# Editing a nanobody against a DUF1934 domain-containing protein

Target, a DUF1934 domain-containing protein from Bacillaceae: MSSRSAEQVPVKIRVSTHIYNGKTKDSIEWNGFGQYLEKDNGKYIKYEETAEEGTIKTIIKITENEGLILRSGAVKMRLSFIVNKKRNGSYESPYGTFLVETDTKRMSLELSRESLSAGNFDLLYDLKMQGKSNGTYHMTIDFKEETEQK

Starting nanobody, numbered sequentially along its chain: QVQLQESGGGLVQTGGSLRLSCKASGRLSDSYIVAWSRQAPGKQREFVASIMLLFGSPYYSGSVKGRFTVSRDNAKETVYLQMNDLKPEDSAVYYCAAGLPFGAPSYISLYQYWGRGTQVTVSS

Folding the sequences together gives this model.
Amino acid sequence: MSSRSAEQVPVKIRVSTHIYNGKTKDSIEWNGFGQYLEKDNGKYIKYEETAEEGTIKTIIKITENEGLILRSGAVKMRLSFIVNKKRNGSYESPYGTFLVETDTKRMSLELSRESLSAGNFDLLYDLKMQGKSNGTYHMTIDFKEETEQK
Amino acid sequence: QVQLQESGGGLVQTGGSLRLSCKASGRLSDSYIVAWSRQAPGKQREFVASIMLLFGSPYYSGSVKGRFTVSRDNAKETVYLQMNDLKPEDSAVYYCAAGLPFGAPSYISLYQYWGRGTQVTVSS
């Protein structure tokens, strides 16, 4: 079998997160640019954020059975997502290093049926930090191949 | 919608102390970080200090570490910034903000809610 070539596609990215903690609901939205690629049996969304503490590089890897959110740089985070399973992870932050646990309720990736590299990643999970509940997170990531303005 | 209000600013001599307060109009979840930033005339807004409410874990910028202390009261209603050994360079409008813990403390997009600010002036 010949190896498959991977091509990174520049994409516009919107990350929307709703957080439910008791009676509180909060929403965060981030918009920016990154890369989408398919490699081997995984789909990857990659982007960077710049802060005074340094750059945070984010990689979201989605396979048939598992999702991963990996952050590196100014923070270091590893979250694993398998539907209906509790998964251990880590979060190294300026506030300290925390053991985390994800309990994934829903995870899906829908890709556009059109020829553009576009899609929606939808993730619903409970998070614990050091054994304490830290809320229910509904994260959606919409990405679409960047259209050049010329 | 959560509204934040700072208080405790004022005029103080070099070497003096002030204590700023940040109160929320509603209760903040323990999932939040509360941060202090400041902005002097002609300068960019600068991260000062923050506290992760769930664990009481503080973080400080290098310019204030050892002089400023961020804390939370026992009733979990107010976050404080104790500022000691104040210098003229600390003069600024101080803002409190609240947001979620998933990034660097200085990253503005983490903070969903902002106060209006309180002036701190340090005279020679």

Every structure and change in binding described here was predicted by computation, not measured.

1. I33→L and F55→E on the binder sent predicted binding far below that of the starting sequence, which remained the working design. Binder I33, in CDR1, had rested against target Y95, and binder F55, in CDR2, against target F98 and Q130. The mutant could not be placed reliably on the target. A carboxylate beside a phenyl ring is plausibly costly, because it must shed water without finding a partner, but the two edits were not tested apart.

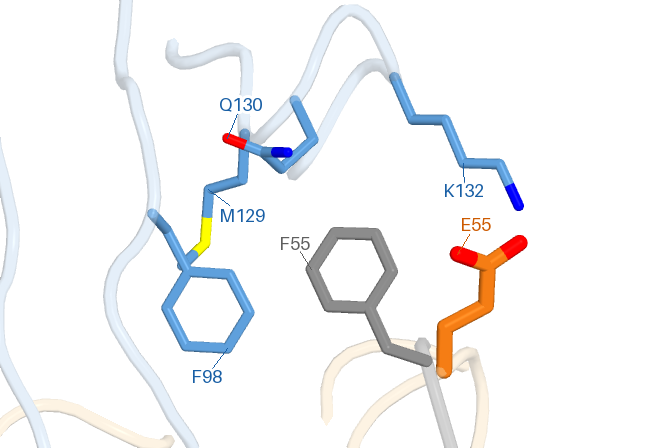
F55→E overlaid on the earlier pose, with the old side chain gray, the new one orange, and target F98, M129, Q130 and K132 blue. In every panel, a dashed line is a polar contact in that particular model; some don't hold up in repeat predictions, and the text doesn't count them.

2. The outcome of L100→F for predicted engagement of the target was an improvement. At this CDR3 position, leucine had reached only target I19, whereas phenylalanine lay against target I19, D26 and I28. The broader ring probably covered more of the nonpolar surface offered by the two isoleucines. This mutant became the working design.

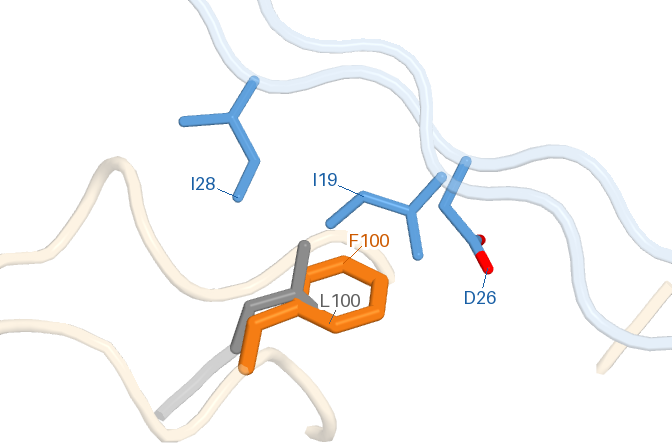
L100→F beside target I19, D26 and I28.

3. Judged against the working design, I33→Y with S109→L greatly diminished predicted binding. Binder I33 had leaned on target Y95, while binder S109, in CDR3, had only grazed target I28 and E29. No dependable model of the complex emerged. A bulky ring at position 33 may have crowded the target's tyrosine, although the new leucine could also have contributed. Both edits were dropped.

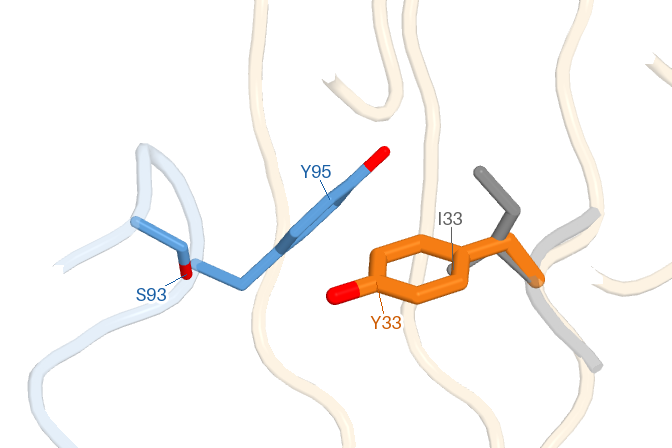
I33→Y overlaid on the earlier pose, near target S93 and Y95.

4. For S57→Y, predicted affinity came out about flat. The CDR2 serine had touched target Y95 and hydrogen-bonded to its backbone. Tyrosine gave up that bond but reached target F98 as well as Y95. Elsewhere, the backbone of binder F102 lost its bond to target R71. Added nonpolar contact seemingly did no more than offset the losses, and the edit was not kept.

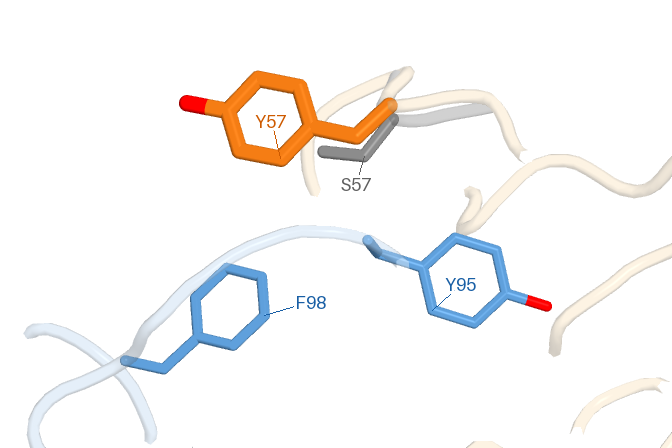
S57→Y beside target Y95 and F98.

5. Y107→W on the binder brought predicted binding sharply down. The CDR3 tyrosine had bonded to the backbone of target E49 and nestled among target E49, T50, A51 and I56. Tryptophan, larger and without the hydroxyl, made only glancing contacts. The binder shifted, and its S50, M52 and S57 lost interactions with target Y95. A poor fit in one loop had apparently disturbed another, and tyrosine stayed.

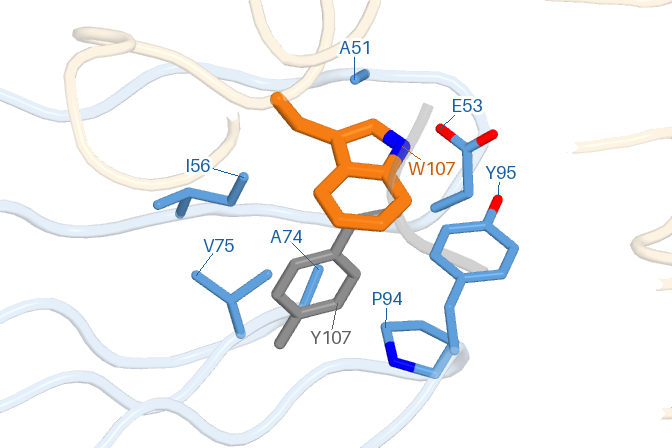
Y107→W with the binders superposed, among target A51, E53, I56 and Y95.

6. The predicted outcome of S106→G with Q112→E, both in CDR3, was a loss of binding. Binder S106 had hydrogen-bonded to target E53 and the backbone of E52, and binder Q112 to the backbone of target S27. Neither replacement did more than brush the target. Removing a hydroxyl and adding negative charge near an acidic surface were both plausible causes, and neither edit went forward.

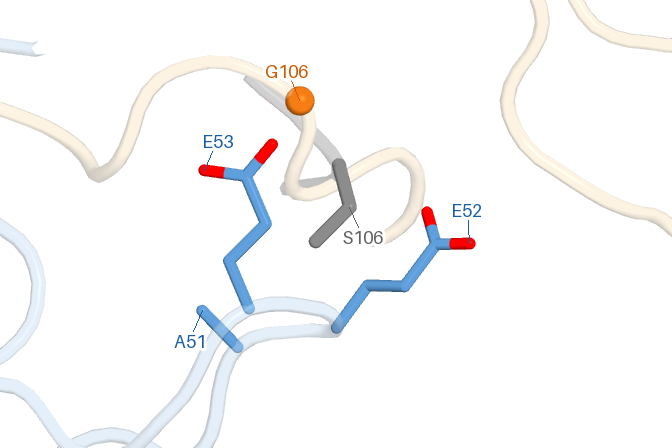
S106→G beside target A51, E52 and E53.

7. Compared with the working design, S31→N, F100→L and G103→Q together weakened modelled binding and were discarded. In CDR1, position 31 exchanged a hydrogen bond to target N21 for contact with target M129. In CDR3, Q103 kept glycine's backbone bond to target Y91 and added a bond to target R71, while L100 lost target D26 and I28. Undoing the gain of mutant 2 probably explained at least part of the decline.

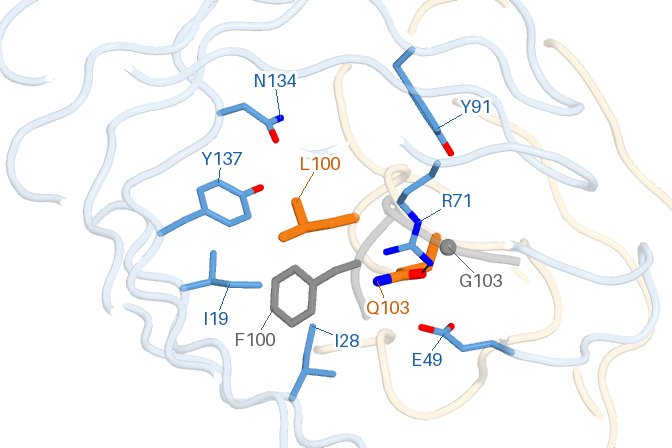
F100→L and G103→Q among target I19, I28, R71 and Y91.

8. With A104→G, predicted affinity registered a fall. The CDR3 alanine had sat against target E53, whereas glycine made a backbone hydrogen bond to target R71. The binder moved, and although its Y111 gained a bond to target Y95, its S50, M52 and S57 lost their hold on that ring. Alanine restricts a backbone more than glycine does, so it may have helped shape the loop. It was retained.

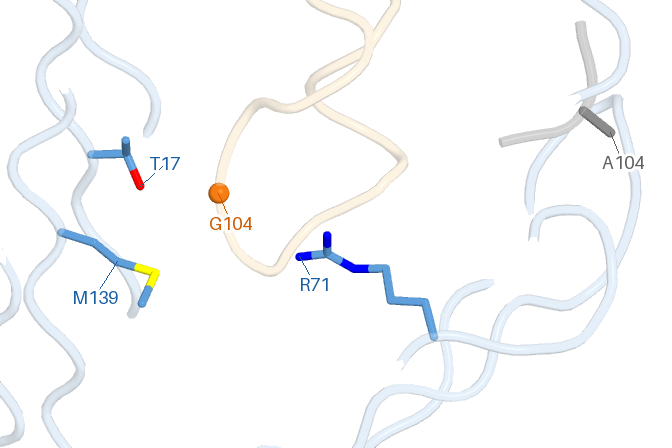
A104→G with the binders superposed, near target T17, R71 and M139.

9. Y59→G and S109→T on the binder took predicted binding down, and neither was adopted. The CDR2 tyrosine had spanned target E53, P94 and Y95, a surface that glycine scarcely reached. Binder T109 gained contact with target I28, but the binder settled differently and its S50 lost the bond to target Y95. A new salt bridge from binder R45 to target E52 was not enough to compensate. The missing ring was the likelier cause, though it was not isolated.

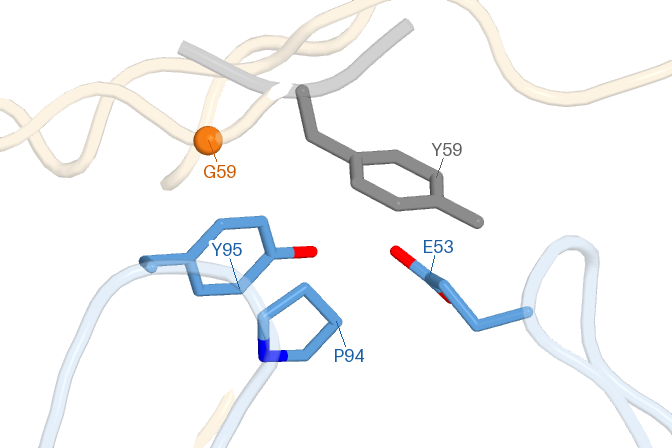
Y59→G beside target E53, P94 and Y95.

10. The outcome of S31→G with P58→T was a loss in computed engagement, leaving the working design unchanged. Binder S31 had hydrogen-bonded to target N21, while glycine merely skimmed target N134. Position 58, in CDR2, stayed at the fringe of target P94 and Y95. The lost serine bond may have mattered, as may the disappearance of the backbone bond from binder F102 to target R71.

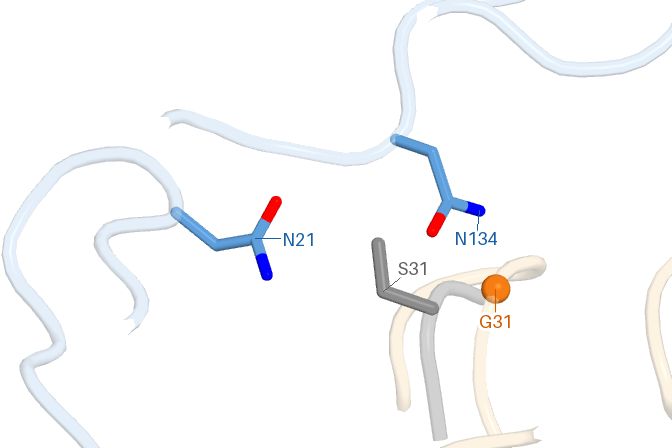
S31→G near target N21 and N134.

11. Set against the working design, S50→R with Y107→L reduced predicted binding. In CDR2, arginine lay against target P94 and Y95 but lacked serine's hydrogen bond to Y95. Binder L107 lost tyrosine's close fit and its bond to the backbone of target E49. The binder shifted, and its P105 left target E53, P94 and Y95. Either edit could have unseated it, and both were set aside.

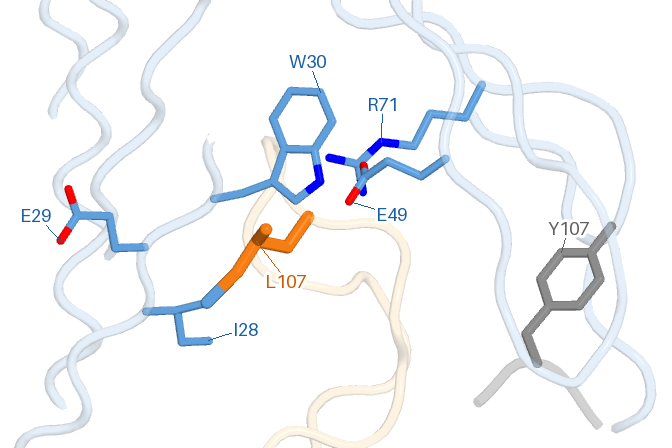
Y107→L with the binders superposed, near target I28, W30, E49 and R71.

12. For G103→Q with Y113→H, predicted affinity rose markedly. Glycine had offered a backbone bond to target Y91, whereas glutamine laid its side chain against target I56 and R71. At the end of CDR3, histidine preserved tyrosine's hydrogen bond and contact with target D26. Neighbouring contacts rearranged, with binder F102 now bonding to target Y91 and binder L110 meeting target I28. Glutamine may have filled unused space, but it was never tested alone and had also been present in the unsuccessful mutant 7. Both edits entered the working design.

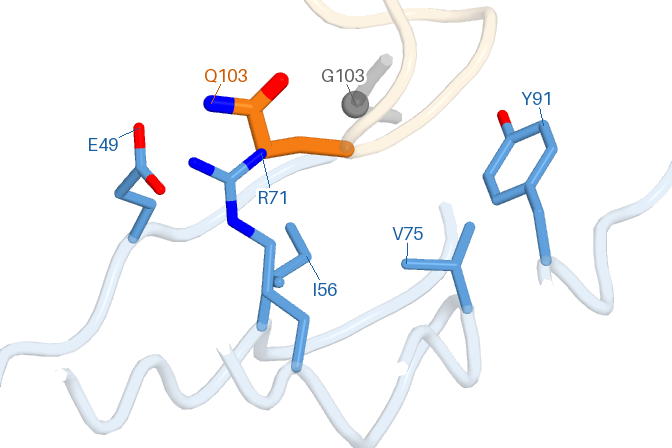
G103→Q among target E49, I56, R71, V75 and Y91.

13. I33→T, S57→L and H113→Y on the binder moved predicted binding up, and all three were carried forward. Binder T33 still touched target Y95, and the restored Y113 still bonded to target D26. Binder L57 reached target F98 in addition to Y95. The pose changed, bringing binder L54 onto target M129 and binder F100 onto target I28. Wider nonpolar coverage may have helped, but tyrosine at 57 had also reached target F98 without benefit, so that contact alone was an insufficient explanation.

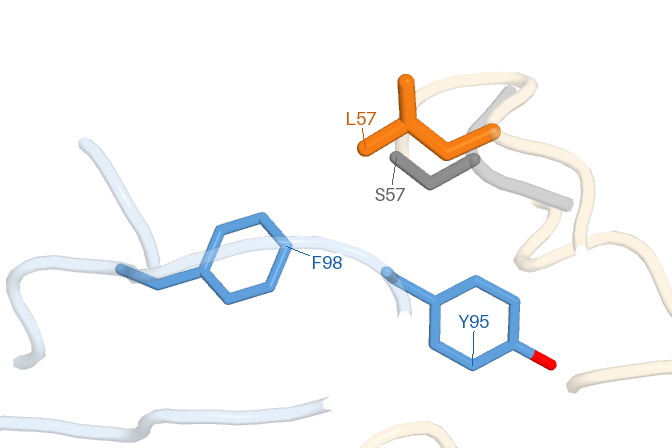
S57→L beside target Y95 and F98.

14. The outcome of F55→L, P101→M and Y107→F for predicted engagement was a loss. Binder L55 kept target F98, M129 and Q130 but no longer reached K132. In CDR3, M101 added target N134 to proline's contacts, and F107 added target T55 to tyrosine's. Elsewhere, binder S31, T33 and F102 parted from target N21, Y95 and I19, respectively, although F102 found other partners. These mixed changes did not single out a cause, and none of the edits was kept.

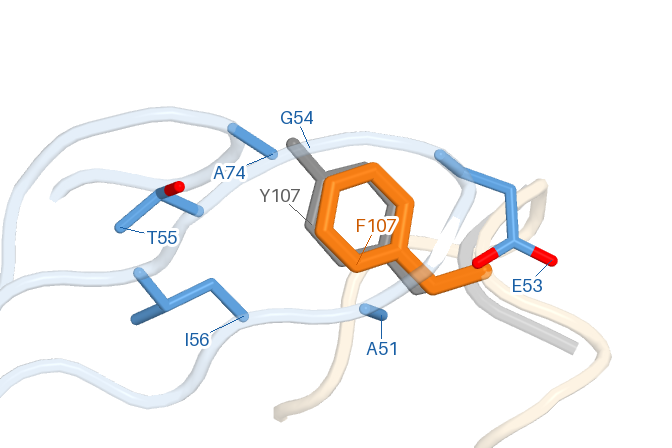
Y107→F among target E53, G54, T55, I56 and A74.

15. Judged against the working design, S29→E, P58→F and S106→G gave much weaker predicted binding and were abandoned. Binder S29 in CDR1, P58 and S106 had been only marginally in touch with target N21, Y95 and E53, respectively. The mutant had no trustworthy placement, so contacts did not explain the result. Losing a rigid proline and gaining a flexible glycine might have loosened the loops, and the added negative charge might have been unwelcome.

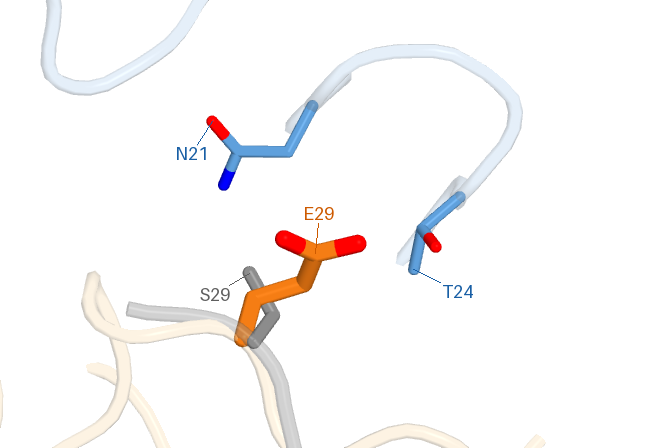
S29→E near target N21 and T24.

16. With M52→A and Y59→W, both in CDR2, predicted affinity dropped steeply. Methionine had bridged target Y95 and F98, whereas alanine made no lasting contact. Tryptophan kept target Y95 but lost tyrosine's contact with P94, and binder P101 lost its backbone bond to target Y91. The pair probably left this nonpolar patch poorly covered, and the working design stood.

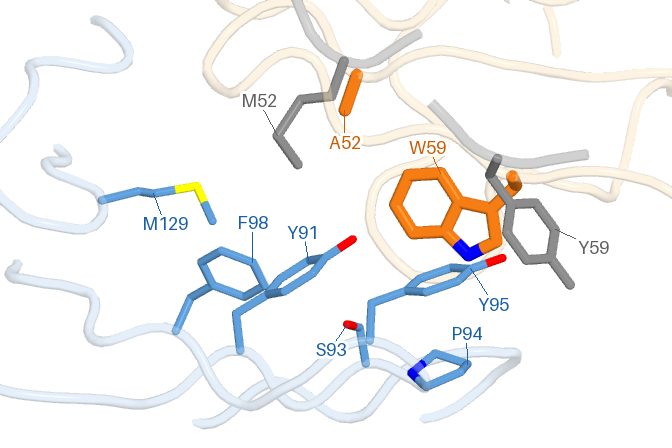
M52→A and Y59→W among target Y91, P94, Y95, F98 and M129.

17. P101→M on the binder lowered predicted binding and was not kept. Methionine preserved proline's backbone bond to target Y91 and contact with target M129, and added target N134. However, binder T33 lost target Y95 and binder F55 lost target K132. Proline's ring may have held CDR3 in a shape that suited the wider interface. Since this edit was unfavorable alone, it might also have accounted for mutant 14.

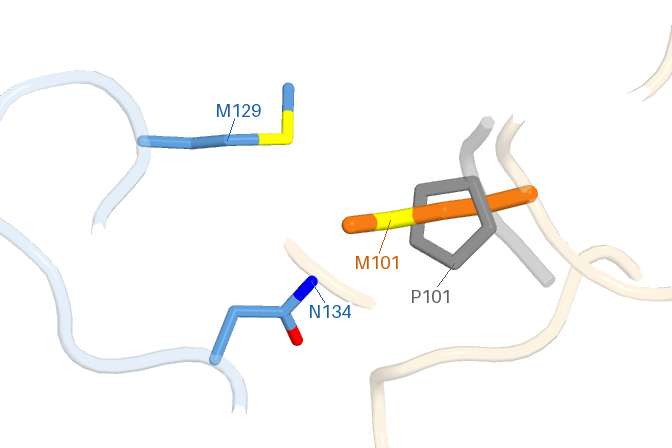
P101→M beside target M129 and N134.

The best design overall was mutant 13. It differed from the start by I33→T, S57→L, L100→F and G103→Q, had a confidently modelled interface, and was predicted to bind far better than the starting nanobody.

Final sequence: QVQLQESGGGLVQTGGSLRLSCKASGRLSDSYTVAWSRQAPGKQREFVASIMLLFGLPYYSGSVKGRFTVSRDNAKETVYLQMNDLKPEDSAVYYCAAGFPFQAPSYISLYQYWGRGTQVTVSS

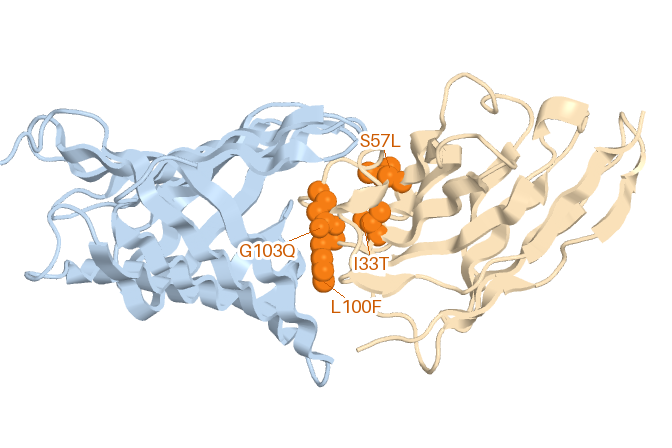
The final complex, with the target pale blue, the binder pale orange, and side chains that differ from the start as orange spheres.

The predictions favored a binder that covered the target's P94, Y95, F98 and M129 with nonpolar side chains. Binder M52, L54, F55, L57, Y59 and P105 supplied that cover, alongside a compact T33 and a small S50 that hydrogen-bonded to target Y95. On the target strands bearing I19 and I28, the preference was for aromatic rings at binder positions 100 and 102, and phenylalanine at 100 was the only gain traced to a single edit.

The favored design also offered hydrogen-bond donors to the target's acidic residues: binder Y32 and Y113 to target D26, and binder S109 and the backbone of I108 to target E53. It carried glutamine at 103, part of the largest predicted gain, and kept P101, A104 and Y107, each of which outperformed the one replacement tested alone.

The predictions argued against methionine at binder position 101, glycine at 104 and tryptophan at 107. Less certainly, because those edits came in groups, they disfavored other new glycines, added glutamates, and cutting back the side chains at 52 and 59. An extra local contact was no assurance of better predicted binding when established contacts elsewhere were lost.